The surface we are looking at is a stretch of β-strands and neighbouring loops on the UPF0102 protein E6H06_13790 from Bacteroidota, where hydrophobic side chains lie among acidic ones and backbone groups stand open to hydrogen bonding. An 80-residue minibinder covers it, with a strand running beside one target loop, and a loop and helix lying along the end of the target chain.

Here is the target sequence: MASHNQLGKEAEQMAVNYLVEKGYEILHCNWRYSRYEIDIIGKKNNLLRIIEVKSLKTSDLRYPEESVTRKKFRFLLKAADEFLFQNQQYRHVQFDILSIVLHPEKEPEYFLIEDVFL

And here is the starting binder: MKRIRLRVRGRVSLRPVRAALKGYPEAEVELIIGPNSLTIEISLPREVSDEAARRLAERLSRAFREEGAEVEVEEVEDER

Folding the sequences together gives this model.
Amino acid sequence: MASHNQLGKEAEQMAVNYLVEKGYEILHCNWRYSRYEIDIIGKKNNLLRIIEVKSLKTSDLRYPEESVTRKKFRFLLKAADEFLFQNQQYRHVQFDILSIVLHPEKEPEYFLIEDVFL
Amino acid sequence: MKRIRLRVRGRVSLRPVRAALKGYPEAEVELIIGPNSLTIEISLPREVSDEAARRLAERLSRAFREEGAEVEVEEVEDER
């Protein structure tokens, strides 16, 4: 679950640029309230999007795979509920995941998965 | 349980899986995210026939491809 930190601002900016190119409007970066944290909150096609950003360097010995379940993402789901409570103009939310792979010698690779929670 | 496994690359929306789960309320779904692909494992009750599981896998594959994704059906199998 390495979320961010050594390349946090750079990866965040890359994520924002990519999402804007894909038609997202960015509402918040690094939204925090109490213990809750959401990487990016955006909007696309009039639907609120909670975006979790995962960044990786290819220098890792292997590319990590991880399960995506409501149980493992319970904290993010609770954070989203809190945001909706504070912003009641929004009625529906979609969760997206953006994976960014950083290469020392070529352009980053992006993989966007929309609507991940079933 | 019967298991369907799909690997999807490119731009991915899980809307087709959400729609399919409405027909299979006891189904379990595991999503495994890699750097450039998503593996989707759907576990169905044993009562679901092999043919129904194959048709579901084909329907999902078609839906993903229509949205521009690359899809590989890795297996439709019966669990022990």
């Amino acid at each position: 679950m390495a979320s961010h930190n050594q390349l946090g601002k750079e990866a965040e900016q890359m994520a924002v640029n990519y999402l804007v190119e894909k038609g997202y409007e960015i509402l918040h970066c690094n939204w925090r309230y109490s213990r809750y944290e959401i990487d990016i909150i955006g909007k696309k096609n009039n639907l609120l999007r909670i975006i979790e950003v995962k960044s990786l360097k290819t220098s890792d010995l292997r590319y990590p795979e991880e399960s995506v379940t409501r149980k493992k993402f319970r904290f993010l789901l609770k954070a989203a509920d809190e945001f909706l409570f504070q912003n009641q103009q929004y009625r529906h939310v979609q969760f997206d995941i953006l994976s960014i792979v950083l290469h020392p010698e070529k352009e980053p690779e992006y993989f966007l998965i929309e609507d991940v929670f079933l | 349980m019967k298991r369907i496994r799909l690997r999807v690359r490119g731009r991915v929306s899980l809307r087709p899986v959400r729609a399919a789960l409405k027909g299979y309320p006891e189904a379990e779904v595991e999503l495994i995210i890699g750097p450039n692909s998503l593996t989707i494992e759907i576990s169905l009750p044993r009562e679901v026939s092999d043919e129904a599981a194959r048709r579901l896998a084909e329907r999902l594959s078609r839906a993903f491809r229509e949205e521009g994704a690359e899809v590989e059906v890795e297996e439709v199998e019966d669990e022990r």

All the structures are computed, and each effect I describe rests on a prediction about the interface, with nothing measured. Every variant is made from the best design so far, which I'll call the working design.

We begin with Leu14→Asn/Ile32→His. Should these replacements be made, recognition of the target is predicted to deteriorate sharply. The binder's Leu14, in a loop, rests against target Asp115 and Val116 and shares a backbone hydrogen bond with Glu114, while Ile32, on the binder's second strand, touches target Glu65. The variant cannot be placed reliably. Lost hydrophobic contact may be the reason, but I can't separate the two changes.

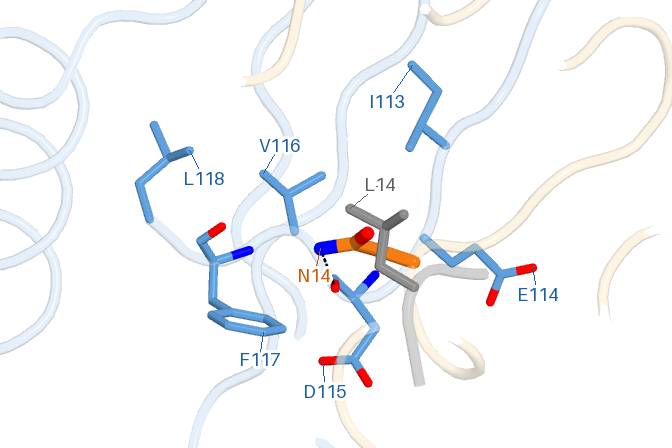
Leu14→Asn beside target Ile113 through Leu118, with the old side chain gray, the new one orange and the target's residues blue. Dashes in these pictures mark polar contacts in a single prediction; the text counts only contacts that most of the models share.

When Arg11→Tyr/Val12→Lys is introduced into the working design, predicted binding declines. In that same binder loop, Arg11 forms a salt bridge with target Glu114, and Val12 sits against target Phe111 and Ile113. No dependable arrangement emerges afterwards. Lysine would bring a charge to a hydrophobic patch, although either replacement could be responsible.

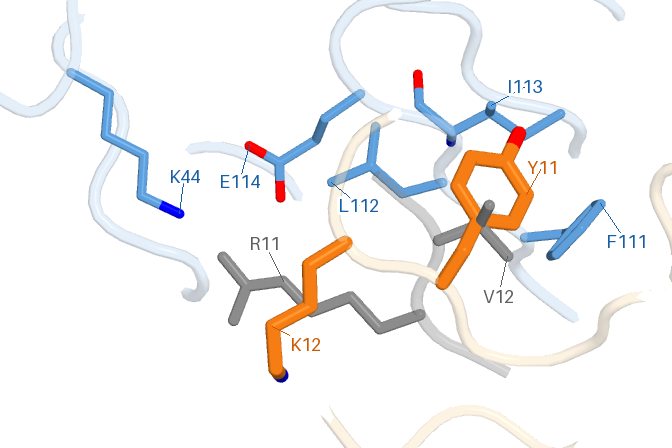
Arg11→Tyr/Val12→Lys laid onto the earlier pose, near target Lys44, Phe111, Ile113 and Glu114.

I'd call Arg9→His/Val12→Leu a predicted loser for binding the target. Arg9, on the binder's first strand, only grazes target Phe111, and leucine keeps position 12 hydrophobic while adding bulk. Perhaps room there is limited, but this complex is too uncertain to tell us.

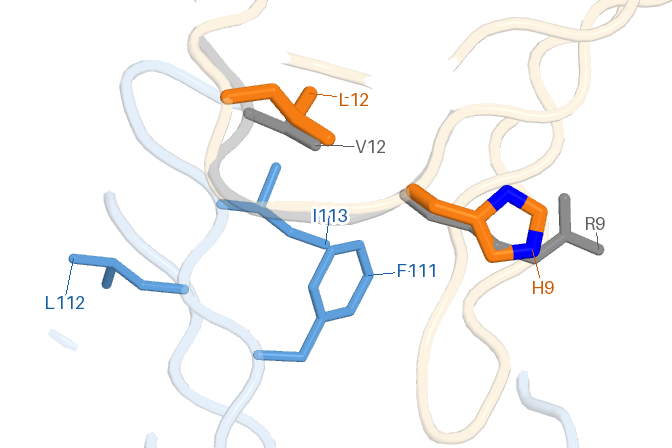
Arg9→His/Val12→Leu with target Phe111, Leu112 and Ile113.

Introducing Ile32→Phe into the binder leaves its computed affinity about the same. The ring keeps the contact with target Glu65 and reaches Ser67, while binder Arg7 and Thr39 pick up polar contacts with Glu65. These additions bring no clear advantage, so isoleucine stays.

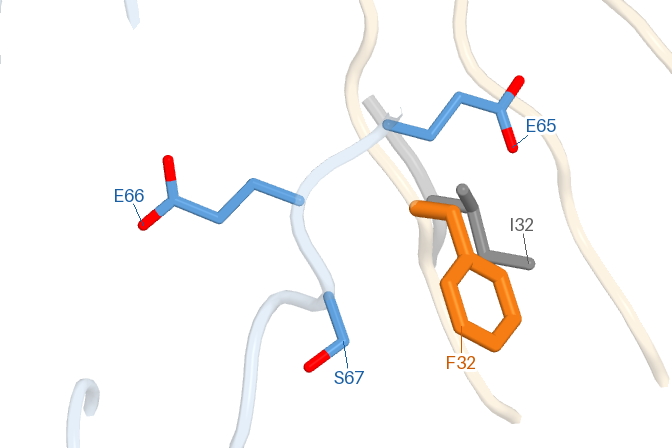
Ile32→Phe with target Glu65, Glu66 and Ser67.

The Val12→Tyr variant is predicted to be a far worse binder than the working design. Here position 12 changes alone, and the compact fit against target Phe111 and Ile113 gives way to an unresolved binding mode. I infer that a large ring is hard to accommodate where the two backbones come close enough to hydrogen bond.

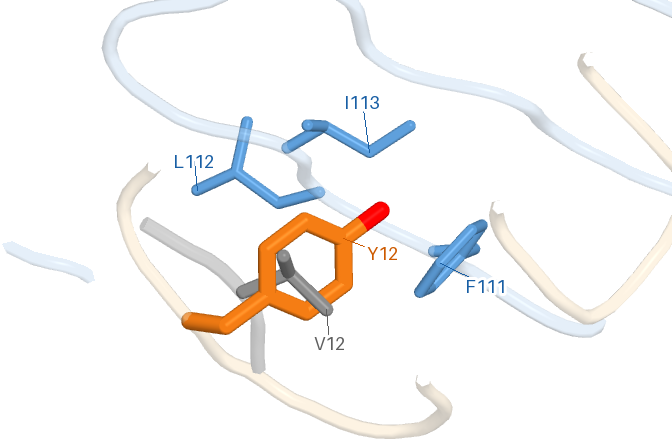
Val12→Tyr superimposed on the earlier pose, beside target Phe111, Leu112 and Ile113.

Should we make Leu14→Asn/Pro35→Ser, modelled recognition will deteriorate severely. Pro35, in the loop after the binder's second strand, lies against target Tyr63, and its backbone hydrogen bonds to target Ser99. With both positions made polar, the binder finds no convincing placement. Asn14 is common to this variant and the first, which makes it a suspect without isolating it.

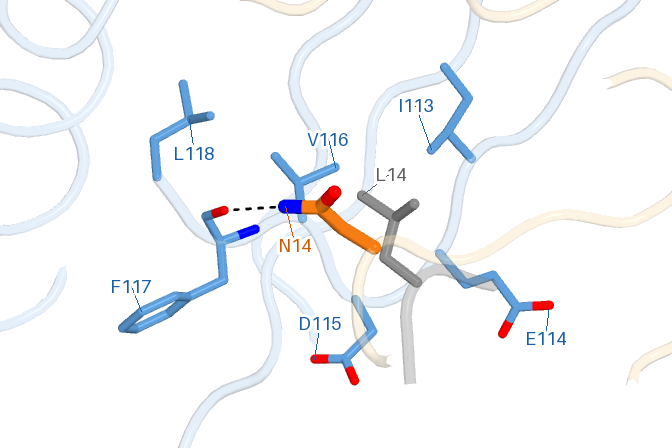
Leu14→Asn with target Glu114, Asp115, Val116 and their neighbours.

When Gly34→Tyr goes into the working design, predicted binding holds steady. This loop glycine hardly meets the target, whereas tyrosine leans on target Tyr63 and Pro64. Nearby, binder Ile33 gains a backbone hydrogen bond to target Glu65 as binder Ile32 loses touch with it. That looks like an even trade, and we keep glycine.

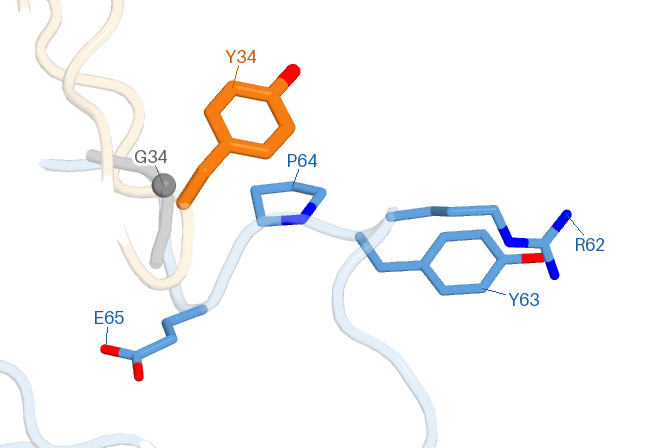
Gly34→Tyr with target Arg62, Tyr63, Pro64 and Glu65.

I'd call Val12→Leu/Leu31→Phe a heavy loser for predicted binding. Leu31, on the binder's second strand, meets target Val68 through both packing and a backbone hydrogen bond. The variant has no trustworthy geometry. It fares worse than the earlier pair containing Leu12, hinting that the ring crowds the strand, though Phe31 is not tested alone.

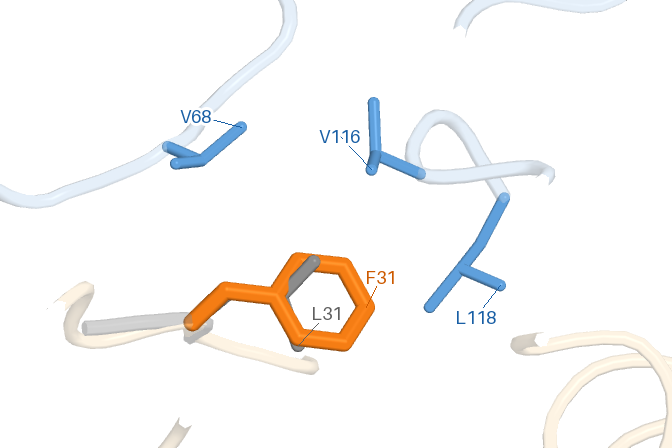
Leu31→Phe laid onto the earlier pose, with target Val68, Val116 and Leu118.

Introducing Leu14→Arg greatly decreases the binder's expected affinity. Leucine lay against target Asp115 and Val116, and with arginine the docking becomes uncertain. You might expect a positive charge to suit that acidic neighbourhood, but the position seems to depend on nonpolar packing.

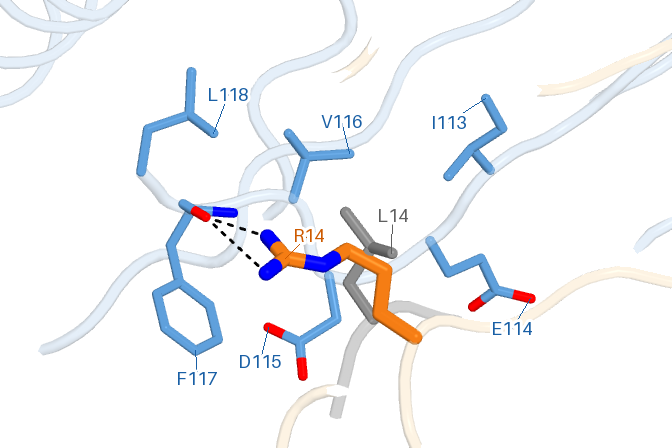
Leu14→Arg with target Ile113 through Leu118.

Against this target, the Arg18→Tyr variant is modelled as about as good a binder as the working design. From the binder's first helix, arginine forms a salt bridge with target Asp115, hydrogen bonds to the Phe117 backbone and touches Leu118. Tyrosine keeps only the Leu118 contact, and binder Arg11 also loses its salt bridge. A new hydrogen bond from binder Ser13 to target Asp115 may partly compensate. Arginine stays.

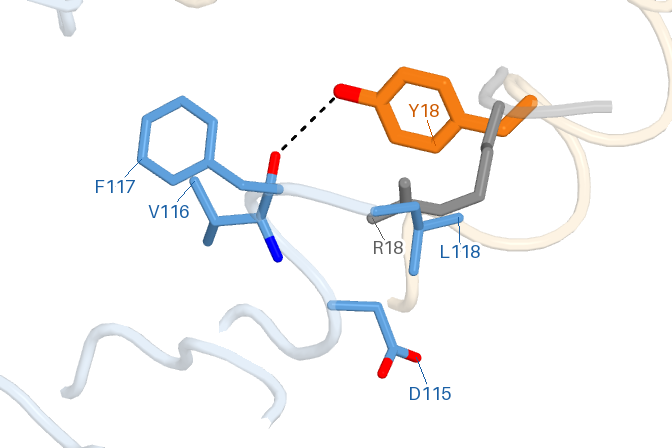
Arg18→Tyr with target Asp115, Val116, Phe117 and Leu118.

Should Ser13→Glu be made, recognition is expected to continue essentially unaltered. This loop serine only brushes the target, and glutamate puts a like charge near target Glu114. Binder Val12 and Leu14 lose some contacts, perhaps offset by a salt bridge from binder Arg7 to target Glu65. We retain serine.

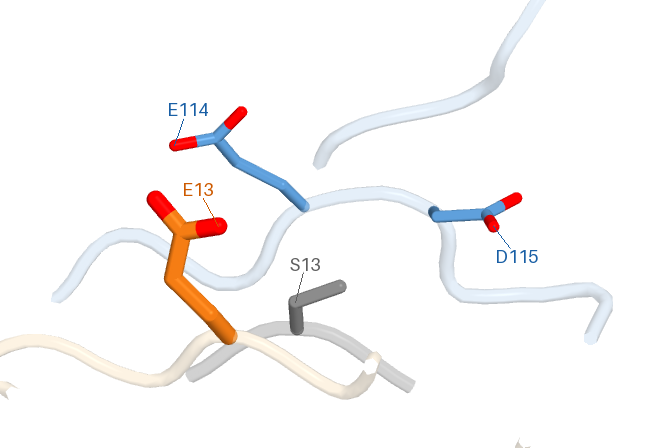
Ser13→Glu with target Glu114 and Asp115.

When Leu14→His is introduced, computed binding declines steeply. No well-defined complex replaces the one in which leucine met target Asp115 and Val116. Histidine and arginine are each costly alone, and asparagine appears in two costly pairs, all consistent with a need for a hydrophobic side chain here.

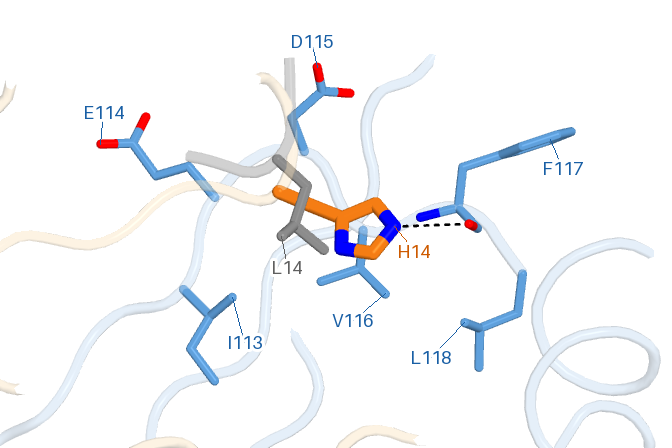
Leu14→His with target Ile113 through Leu118.

I'd call Pro35→Leu/Asn36→Arg a predicted winner for binding the target. Leu35 gives up proline's backbone hydrogen bond to target Ser99, but keeps Tyr63 and reaches the target's hydrophobic Leu56 and Val101. Next door in the binder loop, asparagine scarcely made contact, whereas Arg36 lies along target Glu109 and forms a salt bridge with it. Either change or both could supply the gain. This becomes the working design.

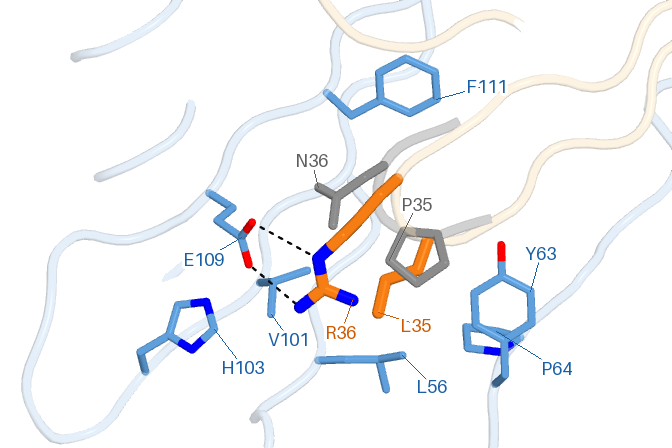
Pro35→Leu/Asn36→Arg with target Leu56, Tyr63, Val101 and Glu109.

Introducing Arg36→Tyr into that design sharply decreases its predicted affinity. Tyrosine cannot supply the salt bridge to target Glu109, and the binder's position becomes unclear even with Leu35 present. That suggests the charge pair matters, though the ring may also fit poorly.

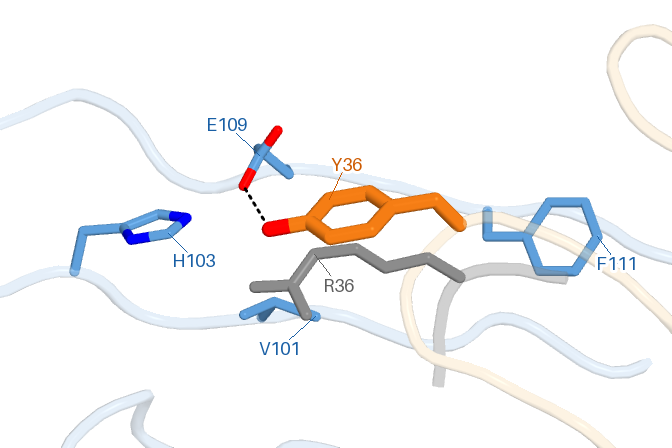
Arg36→Tyr with target Val101, His103, Glu109 and Phe111.

The Arg9→Pro variant is computed to be a worse binder than the working design. Arginine only skimmed target Phe111, and proline makes no lasting contact. Further along, however, binder Val12 loses its hold on target Phe111 and its backbone hydrogen bonds to Leu112 and Glu114. Proline in a strand may distort the following loop, and new hydrogen bonds to target Arg70 apparently don't make up for it.

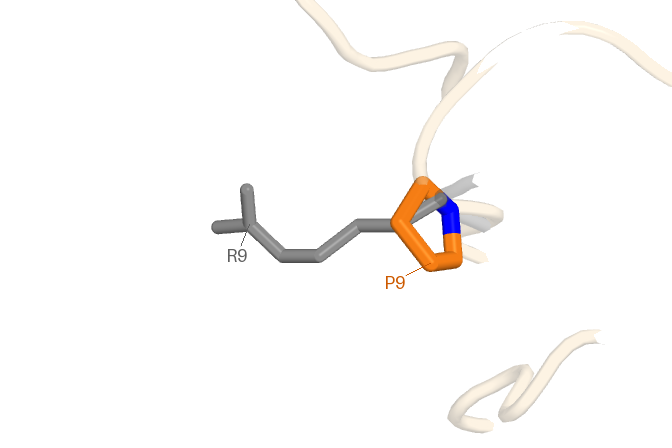
Arg9→Pro, with the old binder laid onto the new pose and no target residue near enough to draw.

Should Arg36→Val/Leu38→Tyr be made, predicted recognition will deteriorate greatly. Valine removes the charge facing target Glu109, while tyrosine enlarges a residue on the binder's third strand that nestles against target Phe111 and Ile113. Both are plausible costs, and without a credible bound structure I can't apportion them.

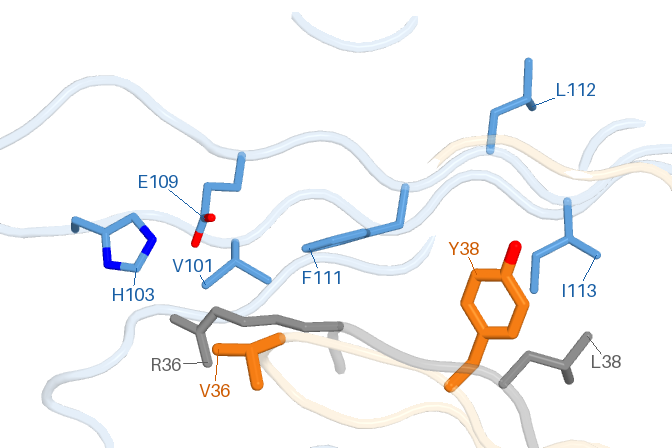
Arg36→Val/Leu38→Tyr with target Val101, Glu109, Phe111 and Ile113.

When Ser13→Pro enters the working design, modelled binding falls a long way. Serine barely reaches target Glu114, so its contacts don't explain why the variant fails to settle. Since glutamate was tolerated here earlier, I suspect that proline constrains the backbone between binder Val12 and Leu14, both of which hydrogen bond to the target.

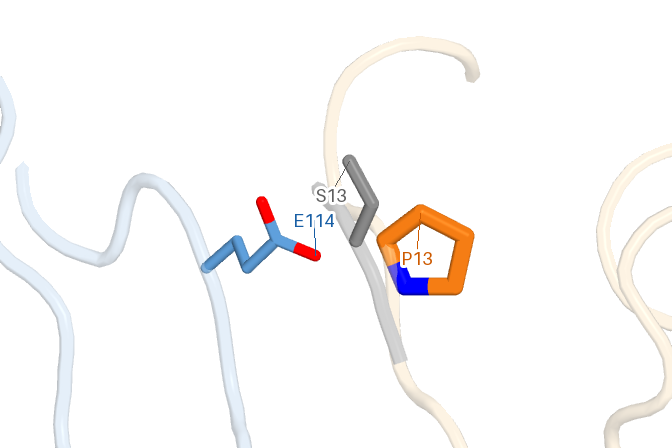
Ser13→Pro overlaid on the earlier pose, beside target Glu114.

I'd call Arg11→Asp a winner for predicted binding. Arginine sat near a like charge, target Lys44. Aspartate instead forms a salt bridge with target Lys22, hydrogen bonds to target Tyr18 and the Leu112 backbone, and rests against Leu112. A short acidic side chain seems better matched to this corner and its lysines. Elsewhere, binder Arg15 gains a hydrogen bond to target Gln94, binder Leu14 exchanges target Leu118 for Ile113, and binder Val12 leaves target Phe111. We carry Asp11 forward.

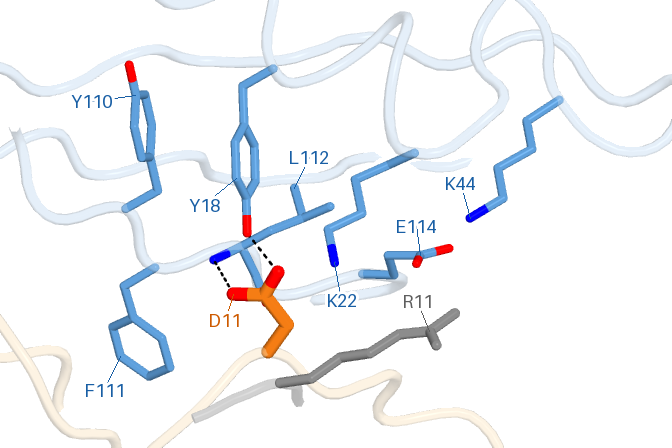
Arg11→Asp with target Tyr18, Lys22, Lys44 and Leu112.

Introducing Ile33→Leu increases the binder's computed affinity. On the second strand, isoleucine contacted target Val68, Ile97 and Ile113. Leucine meets target Lys54 and Phe111 instead, keeping the backbone hydrogen bond to Glu66. The two side chains are the same size, so moving the branch point presumably improves the fit. This replacement is kept.

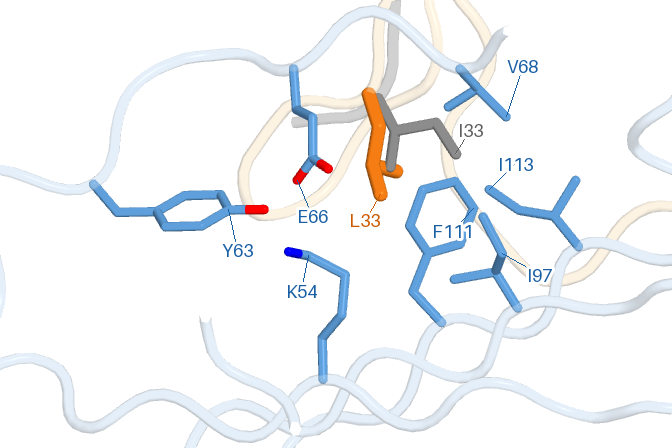
Ile33→Leu with target Lys54, Glu66, Val68, Ile97, Phe111 and Ile113.

The best design overall therefore carries Arg11→Asp/Ile33→Leu/Pro35→Leu/Asn36→Arg. It is predicted to bind far better than the start, with a confidently modelled interface.

Its sequence is: MKRIRLRVRGDVSLRPVRAALKGYPEAEVELILGLRSLTIEISLPREVSDEAARRLAERLSRAFREEGAEVEVEEVEDER

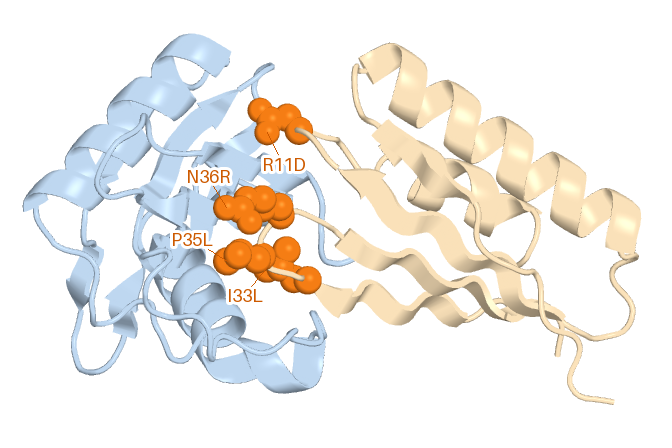
The whole final complex, with the target pale blue, the binder pale orange and the side chains that differ from the start as orange spheres.

So what does this target want from a binder? The predictions favor backbone pairing along two stretches: binder Val12 and Leu14 with target Leu112 and Glu114, and binder Leu31 and Leu33 with target Val68 and Glu66. Around these they favor aliphatic side chains, with valine at binder position 12 and leucine at 14 and 33. Leucines at 31, 35 and 38 complete the packing, though those positions were changed only in pairs. They also favor complementary charges, with binder Asp11 facing target Lys22 and binder Arg36 facing target Glu109.

Binder positions 18, 32 and 34 accept an aromatic ring without predicted benefit. What the predictions advise against is a polar or charged side chain at 14, extra bulk at 12, tyrosine in place of Arg36, and proline at 9 or 13, where it probably disturbs the loop that pairs with the target's backbone.